The target is the CVNH domain-containing protein from Hypocreales: MKYSAIILSAGLVATAAAKDVSVCKGTGFTECIPITSAWTCDNLESKDGRPFVSGKVTSWGSCDIFSKSGCTGISNTVDTDGWSKFPFDVLSIRC

The starting design was a nanobody, numbered sequentially along its chain: DVQLVESGGGLVQPGGSLRLSCAASESIDPFTRMAWYRQGPGEQRELVAVIRGSGSTEYADSVKGRFTISRDNAKNMVYLLMSNLRPEDTAVYYCNRFRGTPWGQGTQVTVSS

Computed backbone of the complex, before any changes:
């Protein structure tokens, strides 16, 4: 599929660039782990089963957060300001 | 705590091939996805290839058909086979897993005549 449309925006940073995100099991950015994500969908792995309920981008830019695995369900954006409480439990992310 | 060490880079002519290796200091959870990234001079680190626990792979459009990611969990290794290399593939290559492990030093790949 060809699309010239994607070319570009001024000041373009490559869409493949990886972003760093802090995702946290407590509200207010507590009990956090760092993750790296980019243009592929990444399911958030929680070893103890507790959901991630706050988070922010720690590098630059923004990512899409999703309420279901596989980048499905309800979505929203997380950026460097972050969410001290996500609008839903976040199960997957794509940056 | 897992440490990842990249190797196998070097100077190669356009059209050449290299295989990069990523050695982990401990067993990597076989279900955790692994990935290769690269960073050129003055650029941000970009995702090149992913291999998931299921074995499924995804590649950046710029490398599809030329690069192959694979993993050997018994040896705690991840590989990137690069073929038909181009000057724009010149970068430092890093491997990492989904959870933020400190980035290694990477391995330099230079494609130049």
């Amino acid at each position: 599929m060809k699309y010239s449309a994607i070319i570009l925006s001024a000041g373009l940073v490559a869409t493949a660039a990886a972003k760093d995100v802090s995702v946290c099991k407590g509200t207010g950015f507590t009990e956090c782990i760092p993750i790296t994500s980019a243009w592929t969908c990444d399911n958030l792995e929680s070893k103890d089963g507790r959901p991630f309920v706050s988070g922010k981008v720690t590098s630059w830019g923004s990512c899409d957060i999703f309420s279901k695995s596989g980048c499905t369900g309800i979505s929203n954006t997380v950026d460097t300001d972050g969410w001290s409480k996500f609008p839903f439990d976040v199960l997957s992310i794509r940056c | 705590d897992v440490q990842l060490v990249e190797s196998g880079g070097g100077l190669v002519q356009p059209g050449g091939s290299l295989r990069l290796s990523c050695a982990a200091s401990e067993s990597i959870d076989p279900f955790t996805r692994m990935a290769w990234y690269r960073q050129g001079p003055g650029e941000q680190r970009e995702l090149v290839a992913v291999i998931r626990g299921s074995g499924s792979t995804e590649y950046a459009d710029s490398v599809k058909g030329r690069f192959t990611i694979s993993r050997d969990n018994a040896k705690n290794m991840v590989y990137l086979l690069m073929s038909n290399l181009r000057p724009e593939d010149t970068a430092v290559y890093y491997c990492n897993r989904f959870r933020g492990t400190p980035w290694g030093q990477g391995t330099q790949v230079t494609v130049s005549s």

All structures and outcomes described here were predicted by computation, and none was measured in an experiment.

The first candidate, F98Y in CDR3, was predicted to leave binding essentially unchanged, so the starting design remained the current lead. Like Phe98, Tyr98 lay against the target's Ile35, Leu44 and Glu45 and made a backbone hydrogen bond with Thr36. It gave up packing on Asp42 but hydrogen-bonded to the Glu45 backbone, apparently an even trade.

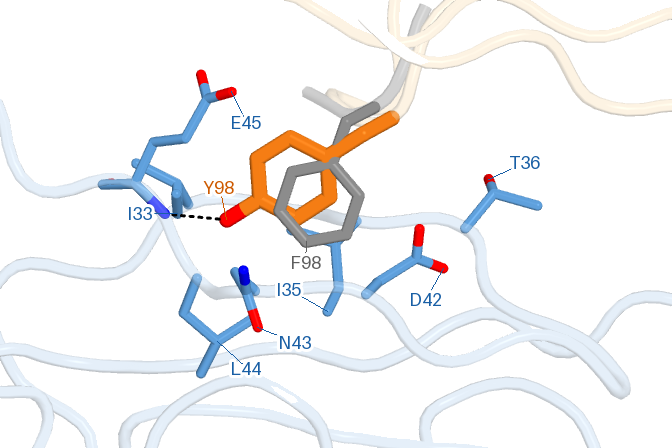
F98Y, with the old side chain in gray, the new one in orange and target residues, including Ile35, Thr36, Leu44 and Glu45, in blue. Here and below, any dashes link polar atoms that lie close in one sampled model; the text goes by what most predictions agree on, which may be fewer bonds.

Y59L, in CDR2, also made no real difference to predicted binding and was not kept. Tyrosine and leucine alike only grazed the target's Trp39, so there was probably little to gain or lose.

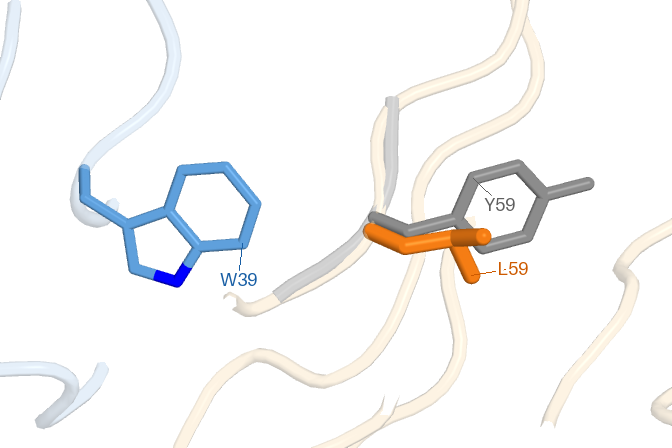
Y59L beside the target's Trp39.

R99F, in CDR3, was predicted to strengthen binding and became the current lead. Arg99 had rested on the target's Ile33, whereas Phe99 covered both Ile33 and Ile35. These isoleucines form a hydrophobic patch on a strand, a plausible partner for an aromatic ring. Nearby, the binder's Phe98 gained packing on Thr36, while both Phe98 and the binder's Thr32 lost their contacts with the target's Glu45.

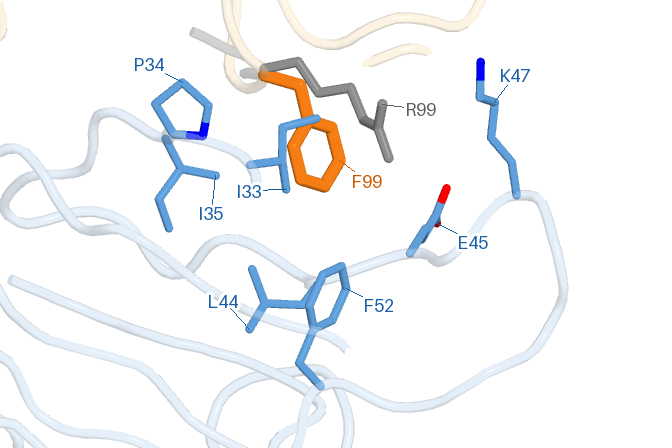
R99F with the target's Ile33, Pro34, Ile35 and nearby residues.

Combining T32I in CDR1 with F99G and G100D in CDR3 weakened predicted binding, and the candidate was dropped. Gly99 had no side chain to cover the target's Ile33 and Ile35, and Asp100 lacked the backbone hydrogen bond that Gly100 had made with Pro34. Ile32 merely brushed Glu45. The binder's Tyr37 gained a hydrogen bond to the Thr36 backbone but left Ala18, Phe98 lost packing on Thr36 and Asp42, and Arg97 came near the target's like-charged Lys47. A looser hold on the strand is a likely cause, though no single mutation can be blamed.

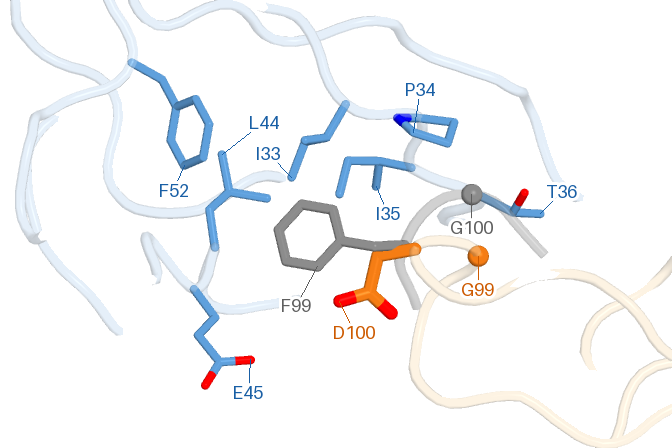
F99G and G100D along the target's Ile33, Pro34, Ile35 and Thr36.

R52N, F98R and F99N together were predicted to weaken binding severely and were discarded. No reliable binding arrangement emerged, so the new contacts are unknown. In the current lead, Arg52 of CDR2 hydrogen-bonded to the target's Cys41 backbone, and the phenylalanines covered Ile33, Ile35, Leu44 and Ile93. Polar replacements would be expected to suit that nonpolar surface poorly, but this candidate could not separate the mutations' effects.

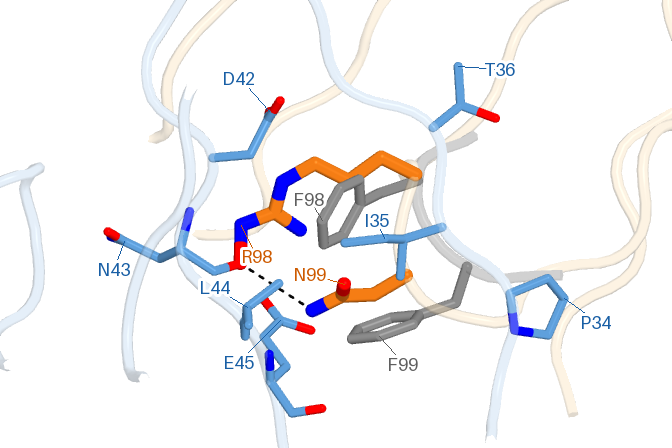
F98R and F99N near the target's Ile35, Thr36, Asp42, Leu44 and Glu45.

With F98W, predicted binding stayed about level, and Phe98 was retained. Trp98 kept the packing on the target's Ile35 and Leu44 and the backbone hydrogen bond with Thr36. It exchanged packing on Thr36, Asp42 and Ile93 for Glu45, to which the binder's Thr32 hydrogen-bonded again. The site seemed to accept a larger ring without rewarding it.

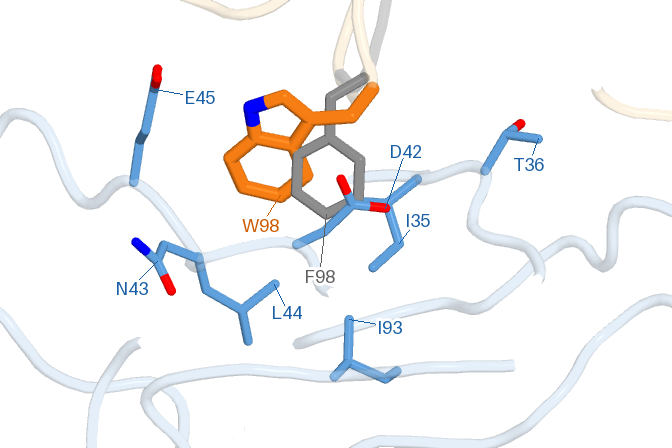
F98W among the target's Ile35, Thr36, Asp42, Leu44, Glu45 and Ile93.

F98R on its own was predicted to weaken binding sharply and was rejected. The model could not place this candidate with confidence. Although the target's acidic Asp42 and Glu45 might look inviting for arginine, Phe98 had also covered Ile35, Leu44 and Ile93, and nonpolar packing appears to matter more here than charge pairing. This mutation alone could account for the loss seen when it accompanied R52N and F99N.

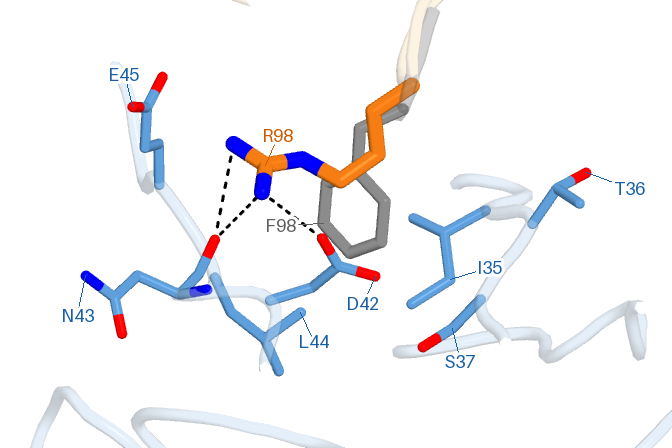
F98R with the target's Ile35, Thr36, Asp42, Leu44 and Glu45.

A large drop in predicted binding followed V50Y in CDR2, which was set aside. Val50 had made only slight contact with the target's Thr40, and the tyrosine variant yielded no dependable complex. The much larger ring may not have fitted, since a light contact does not guarantee spare room.

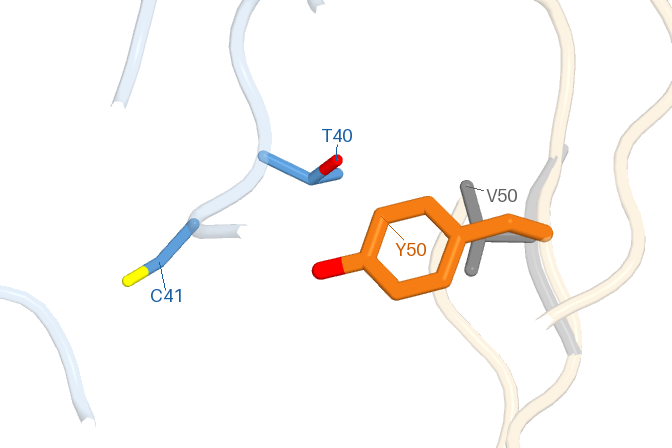
V50Y, laid onto the earlier design's pose, beside the target's Thr40 and Cys41.

R52P was predicted to weaken binding and was not carried forward. Arg52 had donated a hydrogen bond to the backbone of the target's Cys41, which proline cannot do, and Pro52 made no lasting contact. CDR3 changed too: Phe98 lost its packing and backbone hydrogen bond with Thr36, while Phe99 picked up the target's Leu44, Glu45 and Phe52. That extra packing evidently did not make up for the losses.

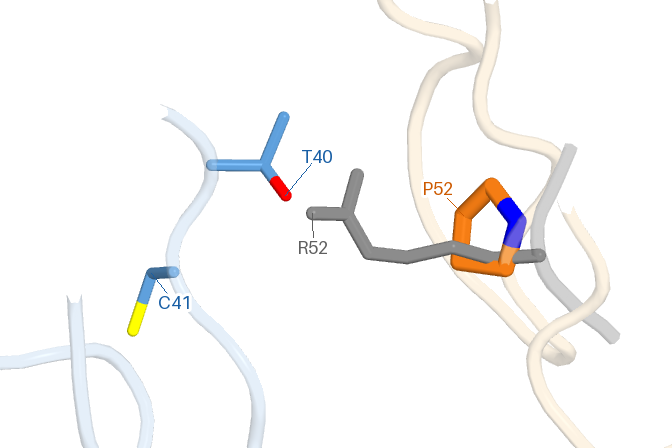
R52P next to the target's Thr40 and Cys41.

Predicted binding also weakened with E58F in CDR2, leaving the current lead in place. Glu58 had lain against the target's Trp39 and Thr40, but Phe58 reached only Thr40. An aromatic ring might seem a natural partner for tryptophan, yet the flexible glutamate apparently followed this loop better.

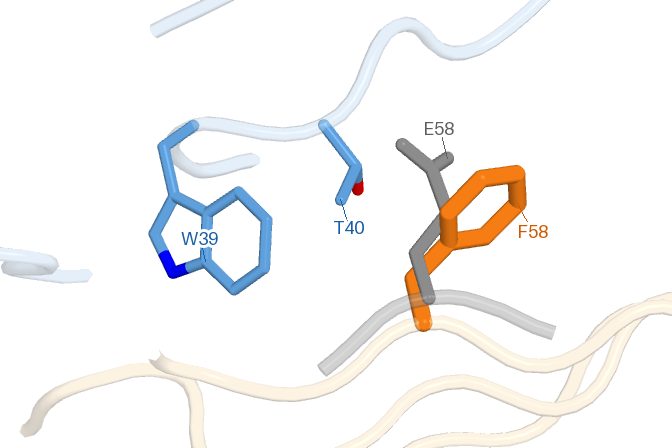
E58F with the target's Trp39 and Thr40.

The candidate carrying M34R, F98L and F99R was predicted to strengthen binding, and it took over as the current lead. Binder position 34, in CDR1, made no steady target contact with either side chain. Leu98 kept Ile35, Asp42 and the backbone hydrogen bond with Thr36, and added Glu45, but no longer packed on Thr36, Leu44 or Ile93. The restored Arg99 rested on Ile33 without reaching Ile35. The binder's Thr32 regained its hydrogen bond to Glu45, while Ala60 left the target's Trp39. These contacts do not readily explain the gain, especially as phenylalanine had earlier outperformed arginine at position 99, so the credit belongs to the combination.

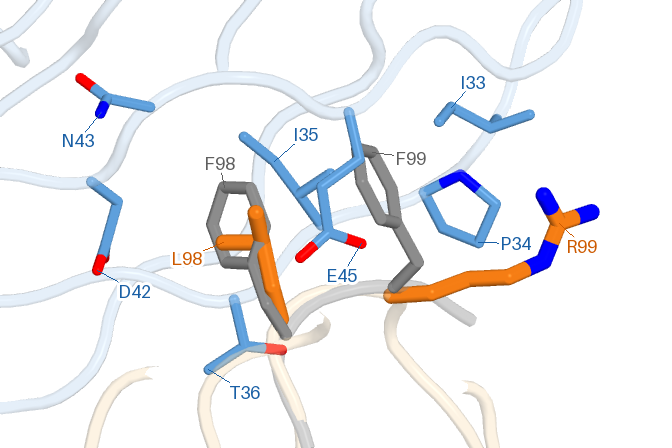
F98L and F99R with the target's Ile33, Ile35, Thr36, Asp42 and Glu45.

F31M and R33P in CDR1, together with L98Y, were predicted to weaken binding greatly and were not adopted. Arg33 had formed a salt bridge with the target's Asp42 and a hydrogen bond to the Thr36 backbone, and Pro33 made neither. Met31 lost the faint contact of Phe31 with Glu45, and Tyr98 only skimmed that residue. The nanobody shifted, losing the backbone hydrogen bonds from positions 98 and 100, although its Gln44 and Ala60 gained contacts with the target's Trp60 and Trp39, respectively. Because tyrosine had been tolerated at position 98 before, losing Arg33 is the likelier cause, but it was not tested alone.

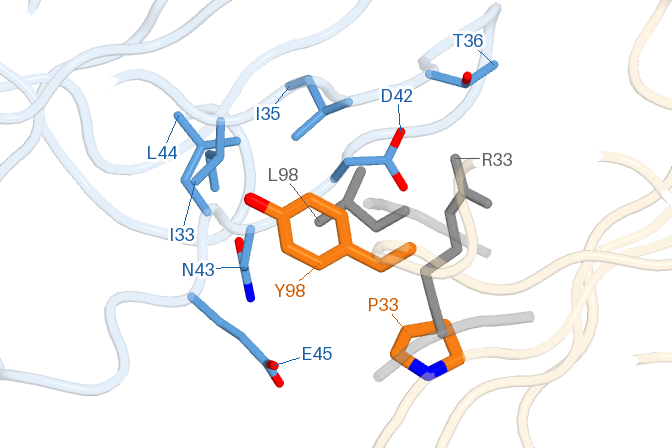
L98Y and R33P near the target's Ile35, Thr36, Asp42 and Glu45.

N96T, at the base of CDR3, caused a steep fall in predicted binding and was abandoned. Asn96 had only just reached the target's Thr36, yet with threonine no convincing complex was found. So small a contact does not explain the loss. Branching close to the backbone may have disturbed the shape of CDR3.

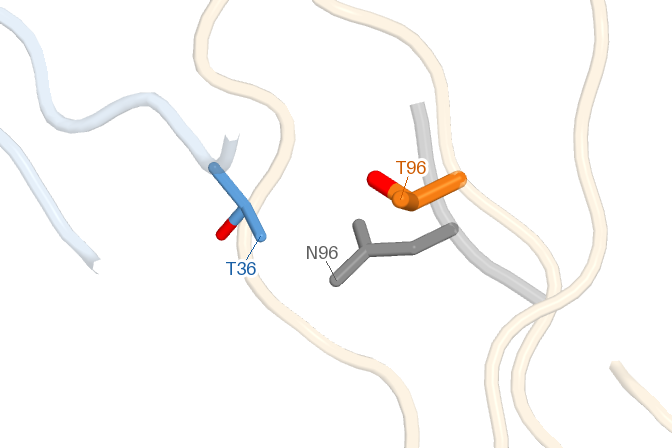
N96T beside the target's Thr36.

N96Q was predicted to strengthen binding, giving a new current lead. Glutamine keeps the amide of asparagine on a side chain one carbon longer, and Gln96 packed against the target's Thr36 where Asn96 had only grazed it. Extra reach without branching near the backbone would fit both this result and the one for threonine.

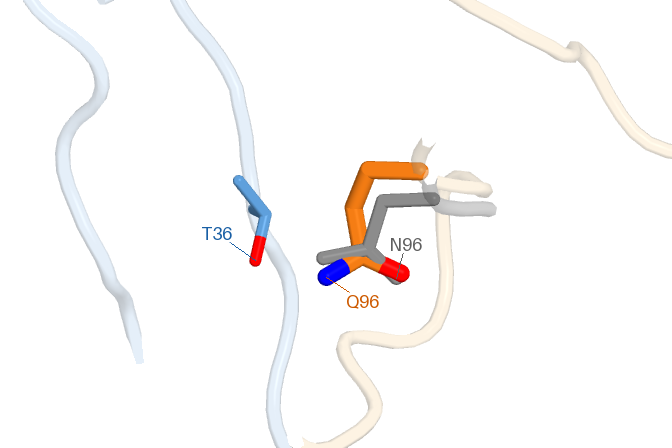
N96Q beside the target's Thr36.

T32F, Y59F and R99K in combination were predicted to weaken binding markedly, so the current lead stood. Phe32 rested on the target's Glu45 but could not supply the hydrogen bond that Thr32 had made. Lys99 lost the packing of Arg99 on Ile33 while staying close to the target's like-charged Lys47, and Gln96 lost its packing on Thr36. Phe59 brushed Trp39 just as tyrosine had, which points toward the other mutations without distinguishing between them.

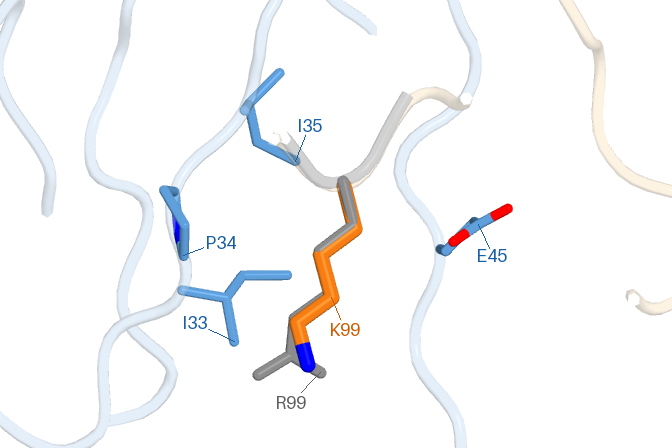
R99K with the target's Ile33, Pro34, Ile35 and Glu45.

Predicted binding was far weaker with T32D, R33T and G100Y, and these were discarded too. The candidate had no trustworthy placement on the target. Asp32 would put a negative charge near the target's Glu45, Thr33 could not form a salt bridge with Asp42, and Tyr100 would add bulk where glycine had hydrogen-bonded through its backbone to Pro34. Any of these might have contributed.

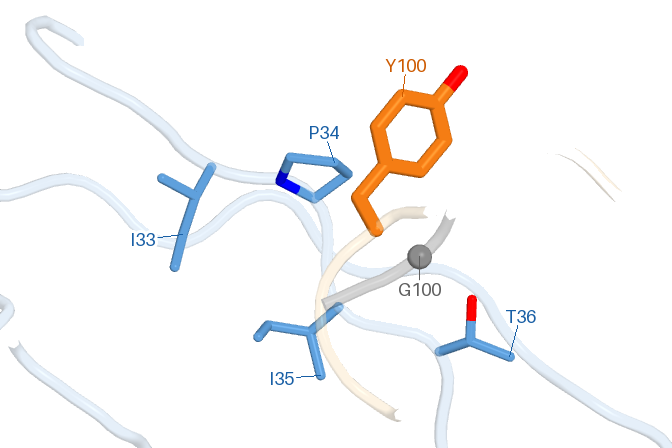
G100Y, laid onto the earlier design's pose, along the target's Ile33, Pro34, Ile35 and Thr36.

The best design overall was the N96Q candidate, which differed from the start by M34R, N96Q and F98L, with position 99 back at arginine. It had a confidently modelled interface and was predicted to bind far more strongly than the starting design.

Its sequence was: DVQLVESGGGLVQPGGSLRLSCAASESIDPFTRRAWYRQGPGEQRELVAVIRGSGSTEYADSVKGRFTISRDNAKNMVYLLMSNLRPEDTAVYYCQRLRGTPWGQGTQVTVSS

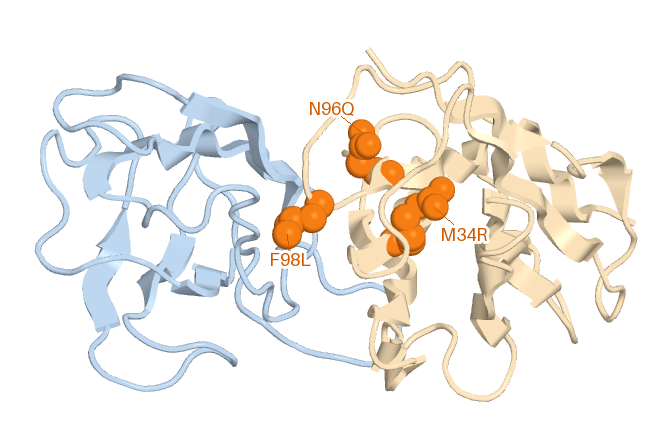
The whole final complex, with the target in pale blue, the binder in pale orange and the side chains that differ from the start as orange spheres.

The predictions favored a binder whose CDR3 ran along the target's strand from Ile33 to Thr36, with backbone hydrogen bonds from positions 98 and 100. Position 98 suited a hydrophobic or aromatic side chain against Ile35, and position 96 suited glutamine reaching Thr36. Position 99 did best with a side chain that covered Ile33, whether phenylalanine or arginine, depending on the accompanying mutations. Gly100 was best left alone, although it was only replaced in combinations.

Around that strand, the favored design paired the binder's Arg33 with Asp42, Thr32 with Glu45 and Arg52 with the Cys41 backbone. Val50 sat against the target's Thr40, and Glu58 against Trp39 and Thr40. Framework residues 44 to 47 held the target's Ala16 to Ala18, Ala38 to Thr40 and Trp60, and the binder's Tyr37 and Trp103 added packing, but none of these was varied. Position 59 seemed to matter little.

The predictions argued against arginine at binder position 98, threonine at 96, tyrosine at 50, proline at 52 and phenylalanine at 58, each of which weakened modelled binding alone. Less directly, they disfavored removing Arg33 or replacing Thr32. Arg34 came with a favored combination but made no steady target contact, so its own contribution remained unknown.